Engineer: The target is the coenzyme Q-binding protein COQ10 START domain-containing protein from an unclassified Sphingopyxis.

Target sequence: MATDAPHWTLDKPSARALFGKSVLVNRPRTDLFAAWKVERFPEFMENVVAVEPLGGGTARWTIKGPMGREVHLVNSITESIENETISWQSEPESEIANSGEVRFADAPAGRGTYVTLILAYDPPAGKLGRLGAKLLQREPEVQARRDLHRFKQLMETGEVTSNASPSARKSESPVEPHI

Starting minibinder: SIIIIRLPPISPFTLIMLVILLFENDDDEDEYEFVLDIDEGNNEYILTAKRGGEVVLVVIVDDDDDDDDDD

The predicted pose of the binder on its target:
Amino acid sequence: MATDAPHWTLDKPSARALFGKSVLVNRPRTDLFAAWKVERFPEFMENVVAVEPLGGGTARWTIKGPMGREVHLVNSITESIENETISWQSEPESEIANSGEVRFADAPAGRGTYVTLILAYDPPAGKLGRLGAKLLQREPEVQARRDLHRFKQLMETGEVTSNASPSARKSESPVEPHI
Amino acid sequence: SIIIIRLPPISPFTLIMLVILLFENDDDEDEYEFVLDIDEGNNEYILTAKRGGEVVLVVIVDDDDDDDDDD
Repeated sequence: MATDAPHWTLDKPSARALFGKSVLVNRPRTDLFAAWKVERFPEFMENVVAVEPLGGGTARWTIKGPMGREVHLVNSITESIENETISWQSEPESEIANSGEVRFADAPAGRGTYVTLILAYDPPAGKLGRLGAKLLQREPEVQARRDLHRFKQLMETGEVTSNASPSARKSESPVEPHI
Repeated sequence: SIIIIRLPPISPFTLIMLVILLFENDDDEDEYEFVLDIDEGNNEYILTAKRGGEVVLVVIVDDDDDDDDDD
């Protein structure tokens, strides 16, 4: 069911920003693919408060931004190739238009799996100019890098050492949650 | 030690996959990242790839010929 168009491109290429990150995870790609599912995203995605399935591969995301503000997205899976690729794109009601893909590829010599996360999103209008567009790109890129490293830690060790995620938070140090 | 190349028009997806395959076949790479910027003013897109926080590859691709903005 692959289309001719790339999984994450939009019909407006002049507004699209693309970022990709790949990390080597010392686990089989079958395990990693099975773990990349919406029910588990709060375990490793730092700011994901909740993911609510809506049916048909569509889910509503609640994401905690800086200063505790919630952001709501509705994303739908557009392609899922077992043990290889999961692609998605945002529905129009999402507060941030986005699409993306995660790719799982065996690394040579049994070193594990390259997990590659690709994000495409429409930054705010081109009125910001090139510098302003790059600044807006940094926030999703920083978050994707952190989340991919947290996924690597979770899969390799069973634990995540950095916890801004609500699902990982424990109330043992009750005073100041990290911001 | 930055490699800079310019390619004929190819889709952003094709460029991204070529770069992914390049790095996946380079042994000893544990991680890398890239950004693709679309430069509306120059009718180009530019992929910048990093390893260890340093830029190692820049690929410049002319956009489609819809805009008639040739070099």

Analyst: Every structure here, and every gain, loss or tie in binding, is a computational estimate rather than a measurement.

Engineer: Is the binder's D27->E with E31->T a neutral change for binding?

Analyst: No, it's predicted to be highly detrimental. Loop residue D27 only grazes target R111, but strand residue E31 lies against target K21 and V23, salt-bridging K21 and hydrogen-bonding to H149. The variant has no dependable placement. Short, uncharged threonine cannot keep that bridge, a plausible cause, though the substitutions aren't separated.

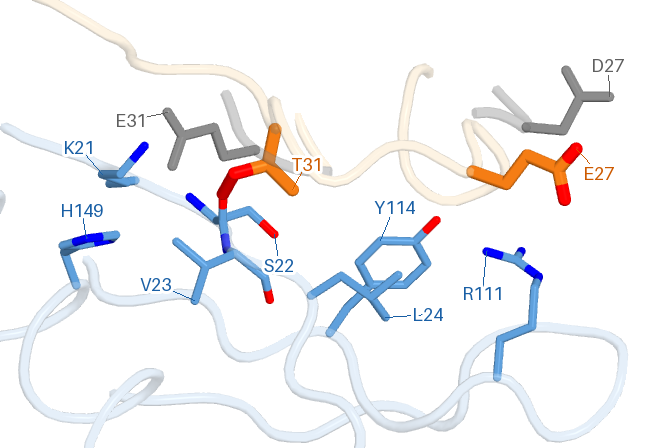
E31->T and D27->E near target K21, V23, R111 and H149, with old side chains gray, new ones orange and target residues blue. Dashes in these pictures mark polar contacts in a single prediction; the text follows the consensus of the predictions, so the two can differ.

Engineer: Give a verdict on E24->D with E40->G: tighter, looser or the same?

Analyst: Much looser, by prediction. E24, on the binder's first helix, pairs with target R103 and rests on Y114, while loop residue E40 touches target S14. How the variant docks is uncertain. Aspartate keeps the charge but may lack the reach, and glycine removes a side chain altogether.

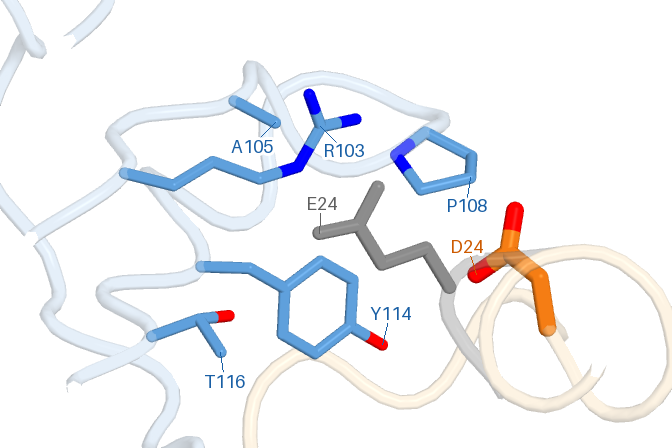
E24->D laid onto the parent's pose, near target R103 and Y114.

Engineer: What is the expected effect of E24->Y with I38->W?

Analyst: It's expected to diminish binding sharply, with no convincing complex. Tyrosine gives up the charge facing target R103, and tryptophan adds bulk where the binder's I38 meets target P13. Either could be responsible.

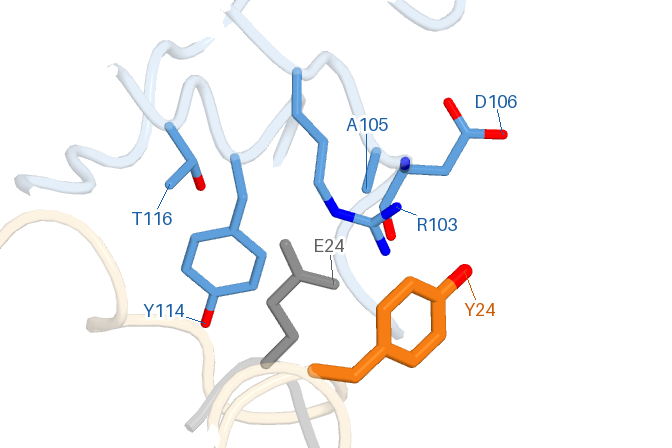
E24->Y laid onto the parent's pose, near target R103, A105 and Y114.

Engineer: Does E33->W with L36->M undermine what the parent does well?

Analyst: Yes, badly, in the prediction. The binder's E33 lies against target F19 and K21 and forms salt bridges with K21 and R145. L36, on the same strand, pairs backbones with target L18 and packs against it. The new contacts can't be read reliably, but tryptophan cannot supply those bridges, which may matter more than the milder methionine swap.

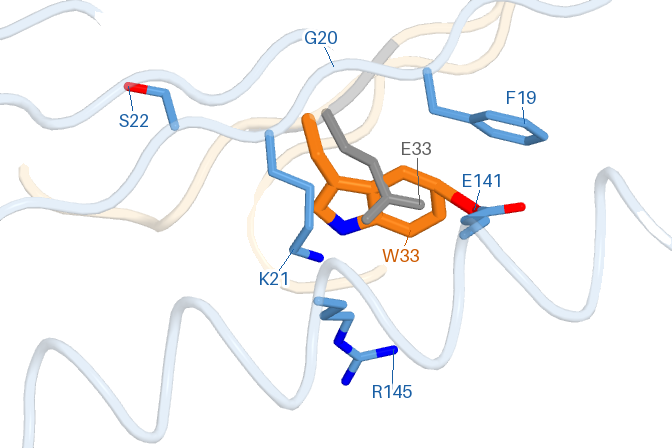
E33->W near target F19, K21 and R145.

Engineer: Is F34->I with L36->V neutral?

Analyst: No, it's computed to be very damaging, leaving the binding mode unresolved. The binder's F34 pairs backbones with target G20 and covers it. Glycine has no side chain, so it leaves room that a ring may fill better than isoleucine. Valine also shortens the side chain facing target L18, so the blame is unsettled.

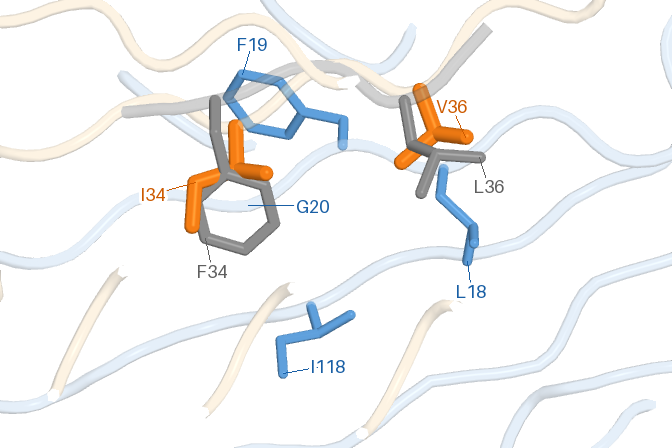
F34->I and L36->V laid onto the parent's pose, near target L18, G20 and I118.

Engineer: Tighter, looser or the same with E24->A and E33->Q?

Analyst: Far looser, as modelled, without a trustworthy pose. Together they remove the acids facing target R103, K21 and R145. Glutamine keeps glutamate's shape, so lost charge is a reasonable suspect, although alanine also has little to offer target Y114.

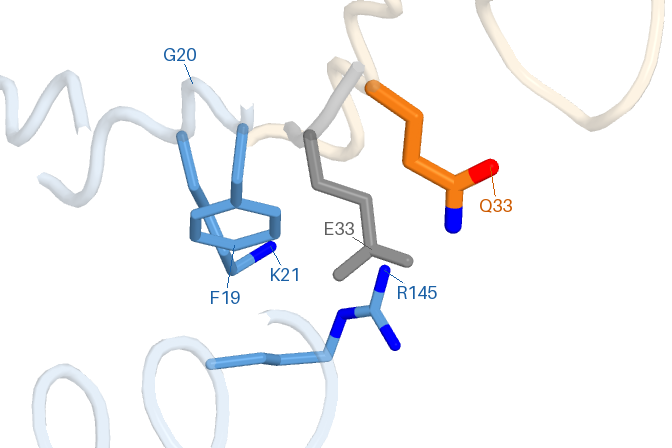
E33->Q near target F19, K21 and R145.

Engineer: What should I expect from I20->D with E31->D?

Analyst: A steep predicted drop in binding, and no settled placement. The binder's helix residue I20 packs against target R103, T116 and I118, where aspartate might partly bury a charge. The shorter acid at binder position 31 may also struggle to reach target K21 and H149.

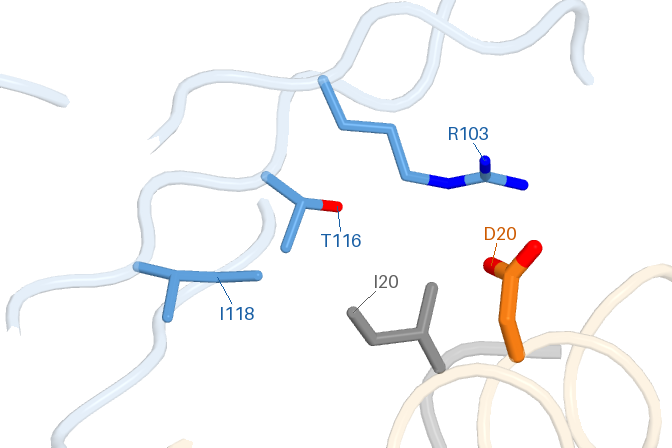
I20->D laid onto the parent's pose, near target R103, T116 and I118.

Engineer: Does Y32->L with F34->R undermine the parent?

Analyst: Yes, severely, according to the prediction. The binder's Y32 and F34 pair backbones with target S22 and G20 and lay their rings over these small residues. The variant finds no clear fit. Losing both rings, and putting a charge near target I118, could unsettle the strand pairing.

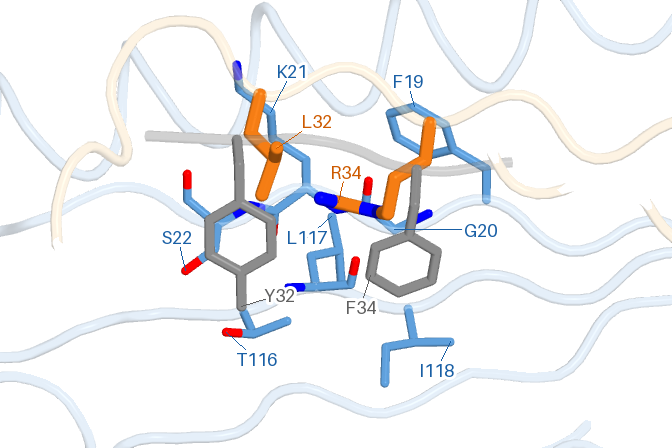
Y32->L and F34->R laid onto the parent's pose, near target G20, S22 and I118.

Engineer: Is E24->M alone neutral?

Analyst: No, it's predicted to be strongly detrimental, and the docking becomes unreliable. Methionine could still lean on target Y114, but it cannot form the salt bridge to R103. Since nothing else changes, this suggests that R103 needs a well-placed acidic partner.

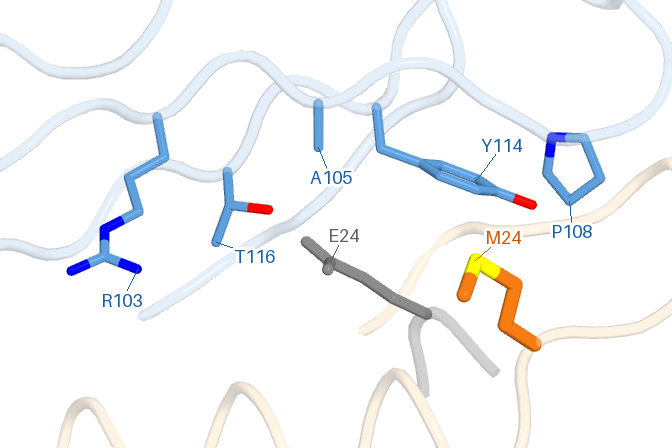
E24->M near target R103, A105 and Y114.

Engineer: What's the verdict on Y32->L with E33->V?

Analyst: Much looser in the model, with no credible arrangement. The binder gives up both the ring over target S22 and the acid between K21 and R145. Valine suits strands in general, but that evidently doesn't compensate.

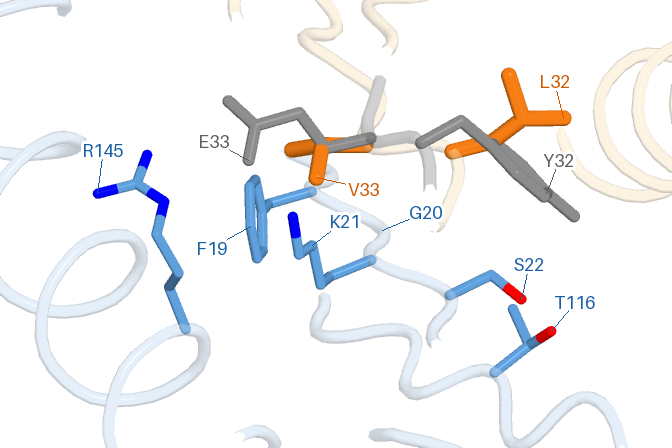
Y32->L and E33->V laid onto the parent's pose, near target K21, S22 and R145.

Engineer: What is the expected effect of M17->D with E24->M?

Analyst: It's expected to enhance binding, and this becomes the parent. The binder's M17 merely packs against target R103, whereas D17 forms a salt bridge with it, and M24 keeps the contact with target Y114. Binder I38 gains a backbone pairing with target R16, while binder I16 loses touch with target L18. E24->M alone fares badly, so M17->D rescues it, apparently by supplying the acid from two helical turns away.

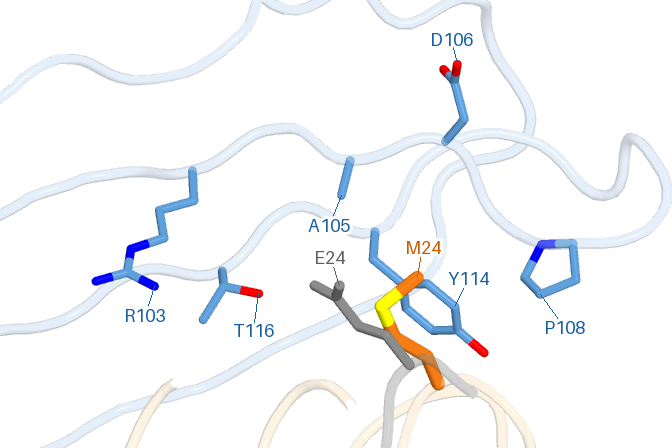
E24->M near target R103, A105 and Y114.

Engineer: Does I20->E with F34->N undermine the new parent?

Analyst: Yes, it's predicted to do great harm, leaving no believable pose. The binder's I20 now only brushes target R103 and T116, and glutamate would put another acid close to D17. Asparagine removes the ring over target G20. Every replacement of F34 so far accompanies a large loss, though always alongside another substitution.

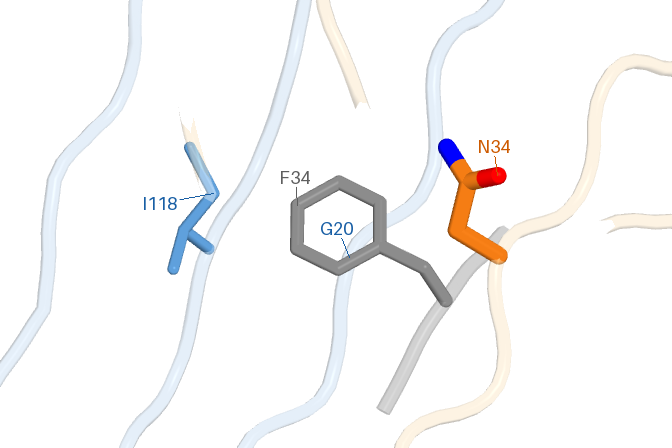
F34->N near target G20 and I118.

Engineer: Is Y32->F neutral?

Analyst: No, it's predicted to be beneficial, and it's carried forward. F32 keeps the backbone pairing and packing with target S22, so the hydroxyl seems dispensable. Elsewhere, binder F13 gains contact with target L10, and binder D27 and E29 gain backbone-mediated hydrogen bonds to target R111. The unchanged local contacts don't explain the improvement.

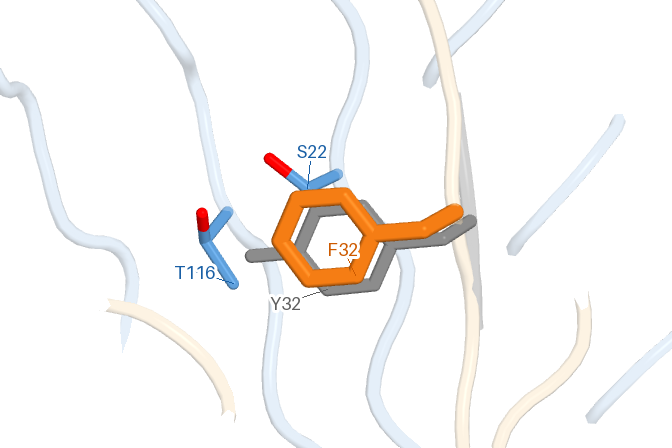
Y32->F near target S22 and T116.

Engineer: Tighter, looser or the same with D26->H?

Analyst: About the same, as computed, so the parent stays. The binder's loop residue D26 skims target R111 and Y114, and histidine makes no lasting contact. Hydrogen bonds from binder D27 and E29 to R111, and from E29 to Y114, also disappear, suggesting that they contribute little.

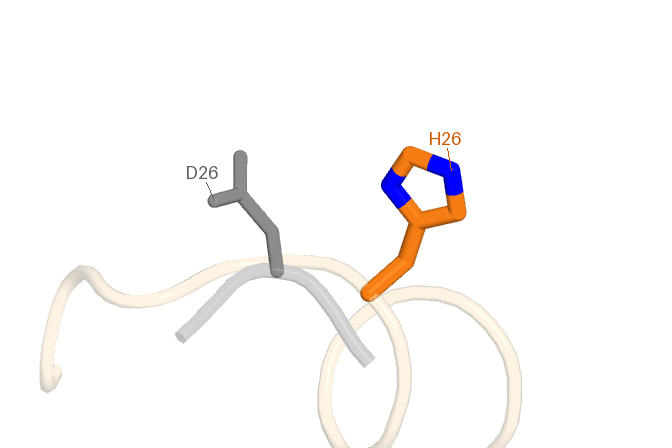
D26->H, with no target residue close enough to be drawn.

Engineer: What should I expect from F13->R with D27->P?

Analyst: Stronger predicted binding, and both pass into the parent. The binder's helix residue F13 lies against target W8, T9 and L10. R13 instead packs on L10 and D11 and forms salt bridges with D11 and E101, despite the nearby positive charge of target R103. P27 loses the hydrogen bond to target R111, and binder P12 and E33 lose packing with target L10 and R145, respectively. The new bridges are the likelier benefit, but proline may stiffen the loop, and neither substitution is tested alone.

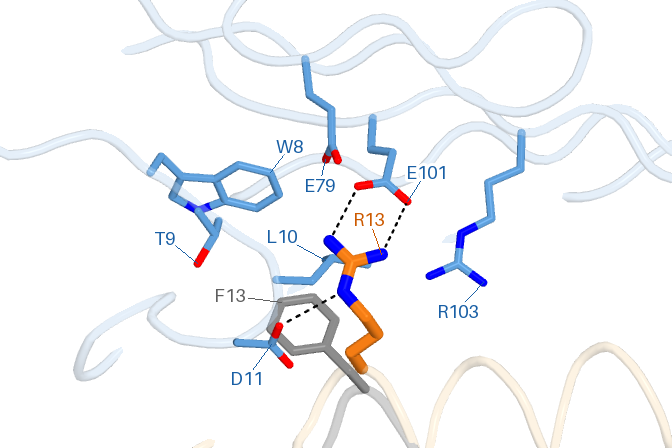
F13->R near target W8, L10, D11, E101 and R103.

Engineer: Does L36->V with V59->I undermine the parent?

Analyst: No, it's predicted to keep pace, and the parent is retained. V36 preserves the backbone pairing and packing with target L18, while binder position 59 has no steady target contact either way. Binder I16 and F34 pick up contacts with target I118 and T116, respectively, without clear benefit. Valine's acceptability here points toward F34->I in the earlier loss, although the parent differs.

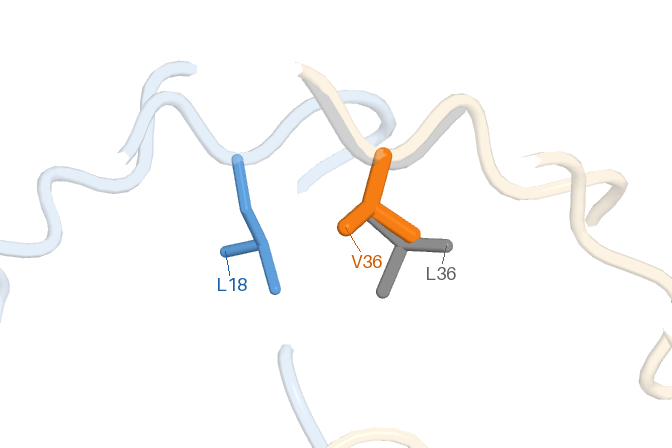
L36->V near target L18.

Engineer: Which design comes out best?

Analyst: The one carrying F13->R, M17->D, E24->M, D27->P and Y32->F. It's predicted to bind far better than the start, with a confidently modelled interface.

Final sequence: SIIIIRLPPISPRTLIDLVILLFMNDPDEDEFEFVLDIDEGNNEYILTAKRGGEVVLVVIVDDDDDDDDDD

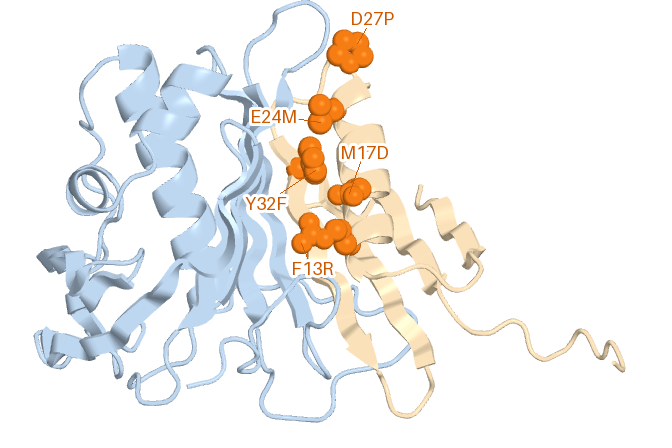
The whole final complex, with the target pale blue, the binder pale orange and side chains that differ from the start as orange spheres.

Engineer: What does this target want from a binder?

Analyst: The predictions favor a strand whose backbone at binder positions 30, 32, 34, 36 and 38 pairs with target L24, S22, G20, L18 and R16. On one face, they favor rings at 32 and 34 over the small target residues, and leucine or valine at 36. On the other, they favor glutamates at 31 and 33, facing target K21, H149 and R145. Most of that evidence comes from paired substitutions.

On the binder's helix, they favor an acid that reaches target R103, best supplied here by D17, with nonpolar I20 against target T116 and M24 against A105 and Y114. Arginine at binder position 13 appears to suit target D11 and E101, and the loop at 26 and 27 looks tolerant. The predictions argue against leaving R103 without a partner and, less directly, against acids at 20, shortening or neutralizing the strand's glutamates, or removing its rings.